The target is an NPCBM/NEW2 domain-containing protein from an unclassified Streptomyces, possibly just one domain of it.

Its sequence: PKPAQGFQLASLAHSPYGNHTGPEVQTWRSSWVWQRWGLEVGDRRFGHGITVNSRSSVEITLNRQCGAFSARAGVDGLSVLTDATVRFSVYADGQRLWQSGALGYRDPAVAVQVPLTGRTSLRLVVERAGGGSLPTLASWADAVISCR

The site spans strands bearing Trp34, Trp37, Glu40, Arg45, Asn53, Arg128 and Leu137, and loops bearing Trp32, Arg55, Leu78, Val80, Leu134 and Pro135.

We start from a helical minibinder of 93 residues: SSDMSIEELYKLAMELAKDAPEDLKELIKEIAEEGTEKSKILLLMMLEMLKKMKEFLSDPEFKKEIEEAGDIKDYYKEMKFMIEELKKELDSQ

Here is the predicted structure of the unmutated complex.
Amino acid sequence: PKPAQGFQLASLAHSPYGNHTGPEVQTWRSSWVWQRWGLEVGDRRFGHGITVNSRSSVEITLNRQCGAFSARAGVDGLSVLTDATVRFSVYADGQRLWQSGALGYRDPAVAVQVPLTGRTSLRLVVERAGGGSLPTLASWADAVISCR
Amino acid sequence: SSDMSIEELYKLAMELAKDAPEDLKELIKEIAEEGTEKSKILLLMMLEMLKKMKEFLSDPEFKKEIEEAGDIKDYYKEMKFMIEELKKELDSQ
Repeated sequence: PKPAQGFQLASLAHSPYGNHTGPEVQTWRSSWVWQRWGLEVGDRRFGHGITVNSRSSVEITLNRQCGAFSARAGVDGLSVLTDATVRFSVYADGQRLWQSGALGYRDPAVAVQVPLTGRTSLRLVVERAGGGSLPTLASWADAVISCR
Repeated sequence: SSDMSIEELYKLAMELAKDAPEDLKELIKEIAEEGTEKSKILLLMMLEMLKKMKEFLSDPEFKKEIEEAGDIKDYYKEMKFMIEELKKELDSQ
């Protein structure tokens, strides 16, 4: 059988403007997307993904059979002065499937690998986990949804 | 570093942004003219964004991707949007 197709999180269409044949962002008011030139977590650079505020929720309708979501999660290097920490969570169809510990500036990226077999929706959440109030940006780097 | 004055940060940001659209340059000036500790935070974040954009543009893989994906002006527009949102967050504190 043919290998699964990867859908980069940063390139997803936004409902209602998509063609509904693959993953699409459902709500665009709960986050904003930054991709390219600046995704850095720890000492590692990444060429794709999204960078969001430390208080963010993104809901994605899958629209096809998907096997997994993968990413490298962490505080983005643009957060140069922050002492805040953030926590990443992955939900599918309302069920939390994965959650990070508290991650801070310059911590290495945490590998995310979440099975999506039989799921219809994906929700990616970032929240503050402690520390100060300075602007803190969080990245889902190399973020890909693998679908058939 | 955190020890740089706002004037020093402003001059460096404007040099790195010399080819940027005028509205981004105007935002840099506005932030610097406010002259607060919040202004220093924003200028330092802008400097990091500008430096990273320059680094990515020097990478052959990303240079090709950027040329195929679209206009460099869109990248500056997204930078401006992010800085405006961060400024709102800081101003609300």

Every edit is to the binder, and every structure and binding effect here is computed rather than measured.

What happens to predicted affinity with M82Y+E89Y? The binder's Met82 lies against the target's Trp32, Trp34 and Leu137, while its Glu89 hydrogen-bonds to Asn53 and pairs with Arg128. Predicted affinity falls. Tyr82 misses Trp34, and Tyr89 turns to the target's Ser133 loop. Lost aromatic packing or lost charge pairing could be responsible.

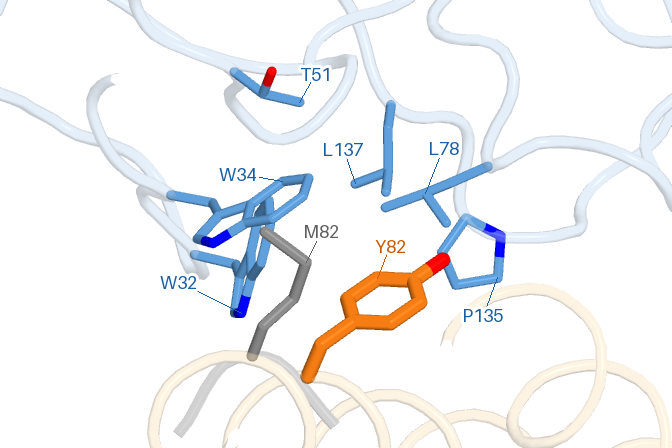
M82Y, with the old side chain gray, the new one orange, and target residues including Trp32, Trp34 and Leu137 blue. Dashes in these pictures mark polar contacts in a single prediction; a bond that most other predictions lack is treated as absent in the text.

Gain, loss or no change from F56L+L86A? Phe56 rests on the target's Trp37, Gly38 and Arg45, and Leu86 on its Pro135 and Leu137. A predicted loss. Leu56 no longer reaches Trp37, nor Ala86 Leu137, so the smaller side chains probably leave hydrophobic surface uncovered.

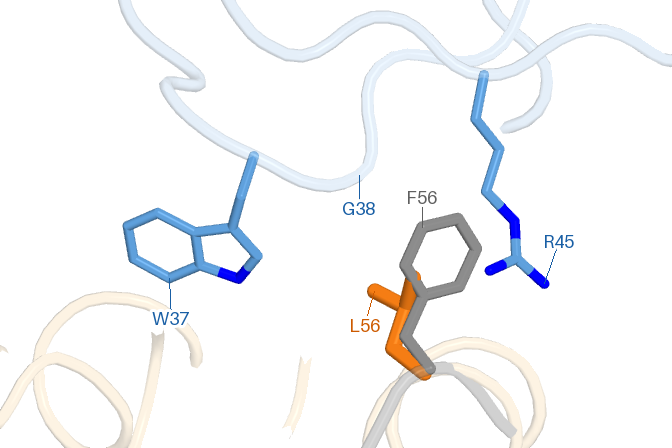
F56L near target Trp37, Gly38 and Arg45, with the old binder laid onto the new pose.

Can you tell me whether E89R improves affinity? Glu89, remember, engages the target's Asn53 and Arg128. No, computed affinity drops. Arg89 merely leans on Asn53, with neither hydrogen bond nor salt bridge. This lone edit suggests that positive charge is unwelcome beside the target's Arg55 and Arg128.

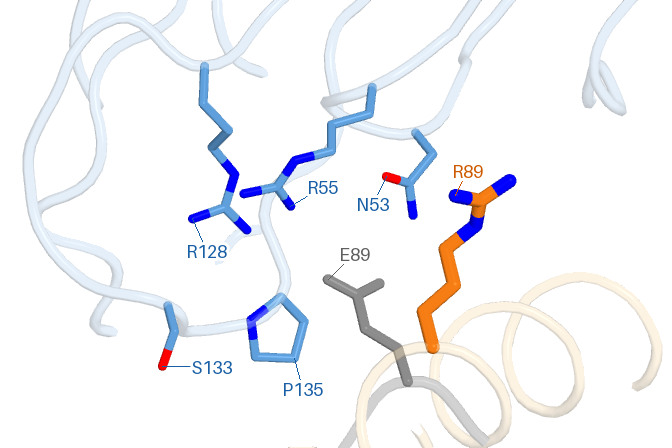
E89R among target Asn53, Arg55 and Arg128.

True or false: E48D+Q93Y would cost some binding? Glu48 touches the target's Leu78 and Val80, near the like-charged Glu40, and Gln93 hydrogen-bonds to its Ser133. True, and the predicted loss is large. Asp48 keeps the charge but loses Val80, while Tyr93 trades the Ser133 hydrogen bonds for one to Arg55. We cannot divide the blame.

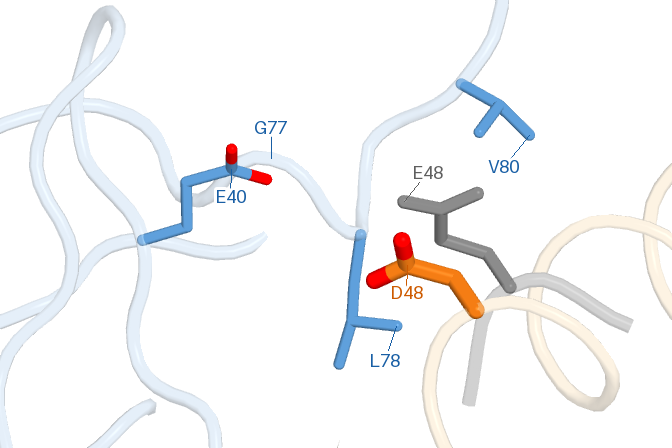
E48D beside target Glu40, Leu78 and Val80.

M53S: keep or toss? Met53 only grazes the target's Trp37. Keep; modelled binding improves, and this mutant becomes the running best. Ser53 makes no lasting target contact. Elsewhere, binder Phe56 picks up Leu39, though Glu89 loses its Arg128 bridge and Gln93 a hydrogen bond. Less bulk may let the helix settle differently, but the contacts offer no clear explanation.

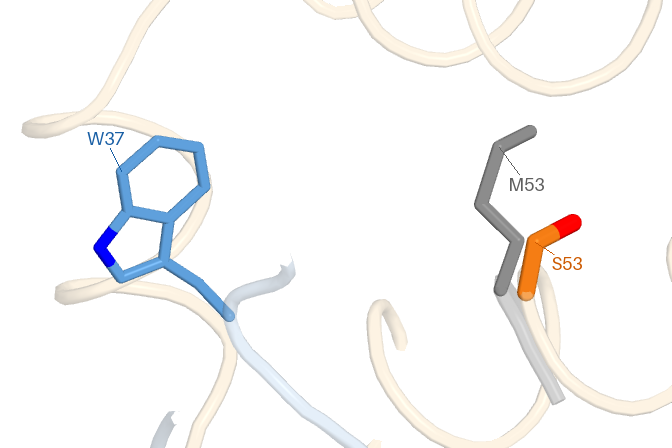
M53S near target Trp37.

With Ser53 carried forward, what does L90M do to affinity? Leu90 sits on the target's Pro135. Predicted affinity holds steady, and we retain leucine. Met90 covers the same proline, so either hydrophobic side chain seems adequate.

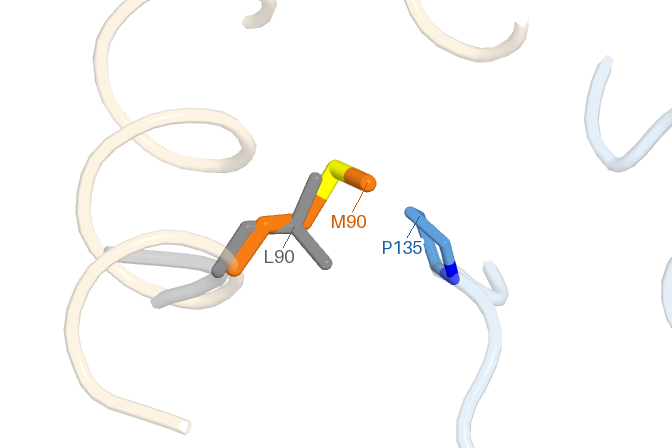
L90M beside target Pro135.

Is L86T+Q93H a gain, a loss or neither? Leu86 spans the target's Pro135 and Leu137, and Gln93 now just brushes its Ser133. A large predicted loss. Thr86 misses Leu137, His93 finds no stable partner, and binder Asp59 loses its salt bridge to Arg45. As with alanine, a short side chain at 86 may lack the reach, though neither was tested alone.

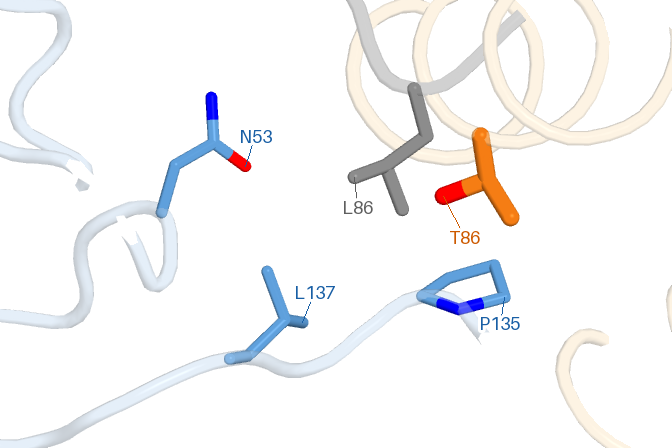
L86T with target Asn53, Pro135 and Leu137.

Would you say D59E improves affinity? Asp59, in a binder loop, pairs with the target's Arg45. No, computed affinity is about the same, so aspartate stays. Glu59 makes the same salt bridge, suggesting that either length of acid serves.

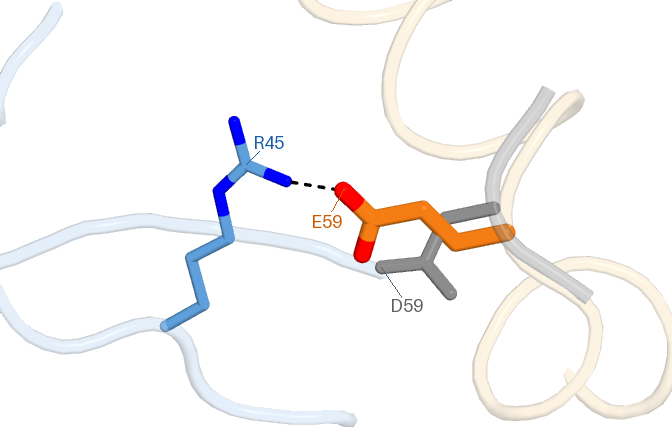
D59E beside target Arg45.

True or false: I41L+E85S gives up some binding? Ile41 contacts the target's Leu134 and Pro135, and Glu85 lies along its Trp32. True, predicted binding weakens. Ser85 still touches Trp32, but Leu41 loses Leu134, and binder Glu89 loses a salt bridge with Arg55. Isoleucine's branching may fit this loop better, although the serine could matter too.

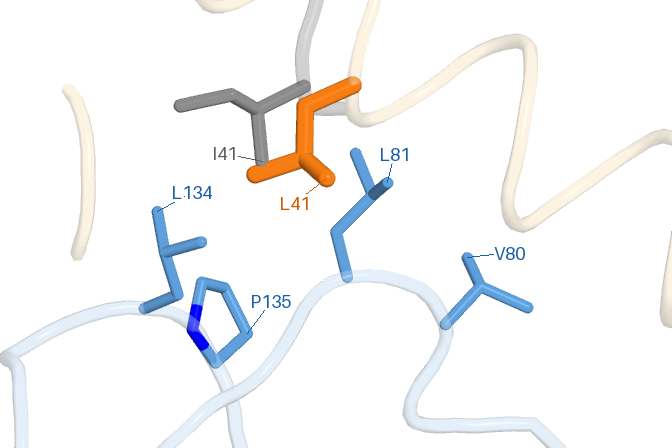
I41L near target Leu134 and Pro135.

Should we keep or toss M45Q+M82G? Met45 covers the target's Pro135 and Leu137, and Met82 its Trp32 and Trp34. Toss; modelled binding is far worse. Gln45 instead hydrogen-bonds to the backbone of target Leu78, and Gly82 holds no steady contact. One polar bond probably cannot repay the packing of two methionines.

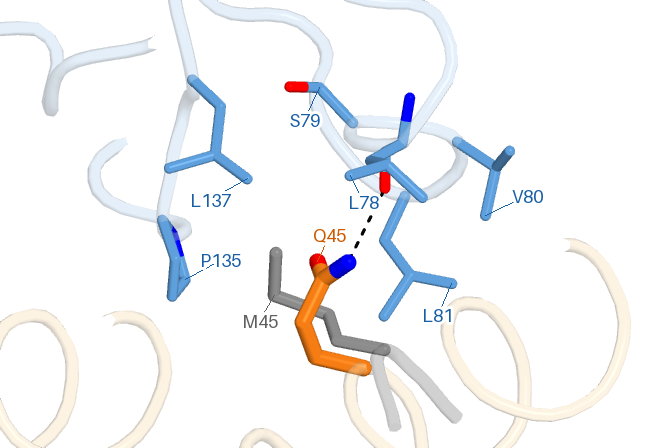
M45Q among target Leu78, Pro135 and Leu137.

How does affinity respond to E48S+F62Y? Glu48 lies on the target's Leu78 and Val80, and Phe62 on its Arg45, Phe46 and Gly47. Predicted affinity falls. Ser48 scarcely reaches Leu78, Tyr62 retains only Gly47, and the bridge from binder Asp59 to Arg45 disappears. The added hydroxyl may dislodge the ring, but the edits are not separated.

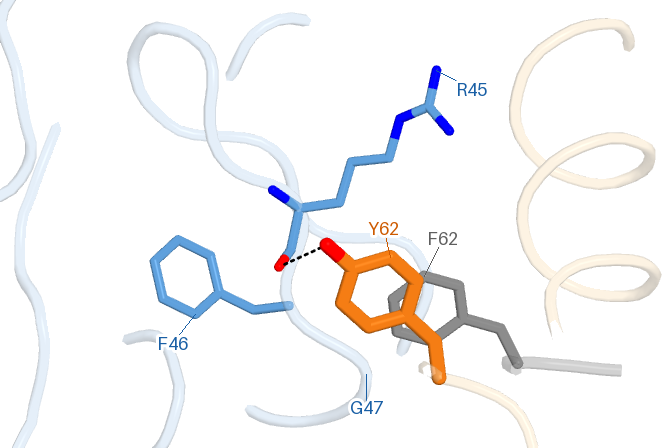
F62Y beside target Arg45, Phe46 and Gly47.

Gain, loss or no change from E48D+L90R? Glu48 again starts on the target's Leu78 and Val80, and Leu90 on its Pro135. A computed loss. Asp48 gives up Val80, and Arg90 has no settled contact. Since methionine was tolerated at 90, uncovering the proline plausibly contributes.

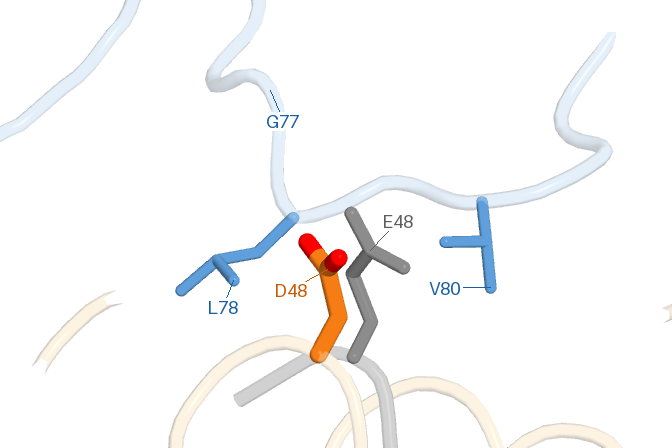
E48D near target Gly77, Leu78 and Val80.

Can anyone tell me whether F56Y+E78Q improves affinity? Phe56 now contacts the target's Gly38, Leu39 and Arg45, and Glu78 its Trp34. Yes, predicted affinity improves, and both edits join the running best. The pose shifts: Tyr56 hydrogen-bonds to target Glu40 and lies against Leu78, while Gln78 stays on Trp34. Binder Glu48 moves from Leu78 to Leu81, and Ile41 leaves Leu134 and Pro135. The new hydrogen bond is an attractive explanation, but glutamine may share the credit.

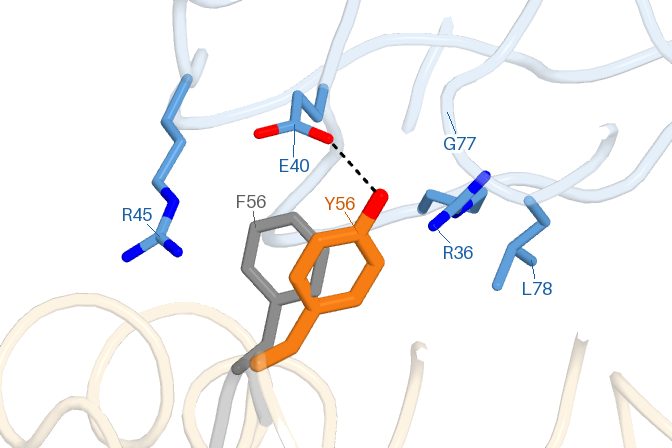
F56Y near target Glu40, Arg45 and Leu78, with the old binder laid onto the new pose.

True or false: E48H+E89K would cost binding? Glu48 touches the target's Val80 and Leu81, while Glu89 bonds to its Asn53, Arg55 and Arg128 and rests on Pro135. True, predicted binding drops sharply. The mutant cannot be placed reliably, so its contacts are unknown. Repulsion between Lys89 and those arginines would fit the E89R result, though histidine may also hurt.

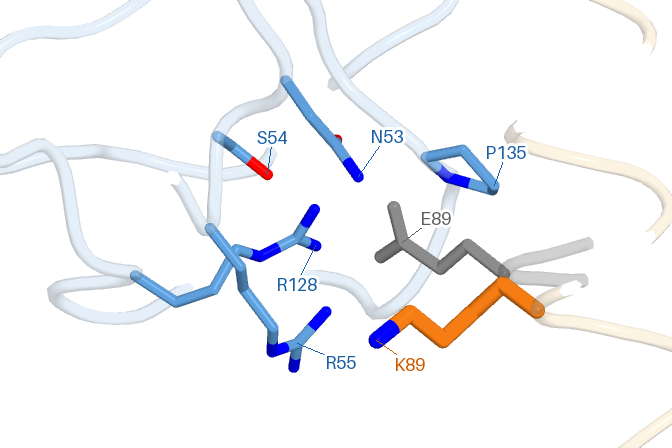
E89K near target Asn53, Arg55 and Arg128, with the mutant laid onto the earlier design's pose.

E48G+E65P: keep or toss? Glu48 still lies on the target's Val80 and Leu81, and Glu65 only skims its Trp37, Gly38 and Gly47. Keep; modelled binding improves, giving a new running best. Gly48 hardly touches Val80, Pro65 settles against Trp37, and binder Tyr56 gains Arg45. Proline's ring suits a tryptophan face and may explain the gain. Other replacements at 48 accompanied losses, so glycine may be helping or simply tolerated.

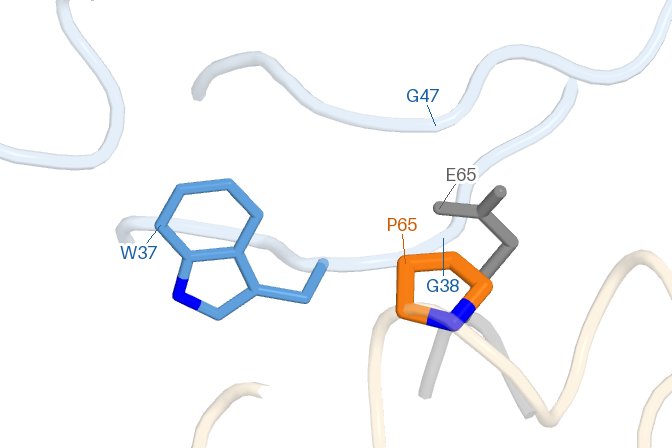
E65P with target Trp37, Gly38 and Gly47.

That mutant, M53S+F56Y+E78Q+E48G+E65P, is the overall best, predicted to bind far better than the start and with a confidently modelled interface.

Its sequence: SSDMSIEELYKLAMELAKDAPEDLKELIKEIAEEGTEKSKILLLMMLGMLKKSKEYLSDPEFKKPIEEAGDIKDYYKQMKFMIEELKKELDSQ

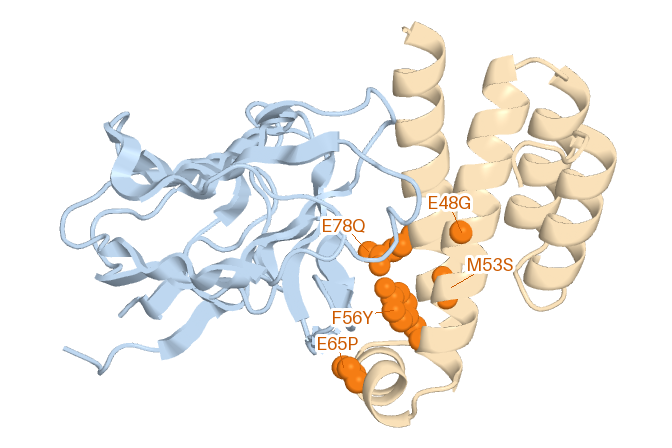
The final complex, with the target pale blue, the binder pale orange, and side chains changed from the start as orange spheres.

So what does this target want? The predictions favor hydrophobic cover for its Pro135 and Leu137, supplied by binder Met45 and Leu86, with leucine or methionine at 90. They favor packing against its tryptophans, with binder Met82 on Trp34 and Pro65 on Trp37. Near the target's Glu40 and Arg45, the preferred binder residues are tyrosine at 56, phenylalanine at 62 and either acid at 59. Binder position 89 does best with glutamate, facing Asn53, Arg55 and Arg128, while 53 can be small and needs no target contact.

The predictions argue against positive charge at binder positions 89 and 90, short side chains at 82 and 86, and a polar one at 45. Only the warning at 89 rests on an edit tested alone, so hold the others more loosely.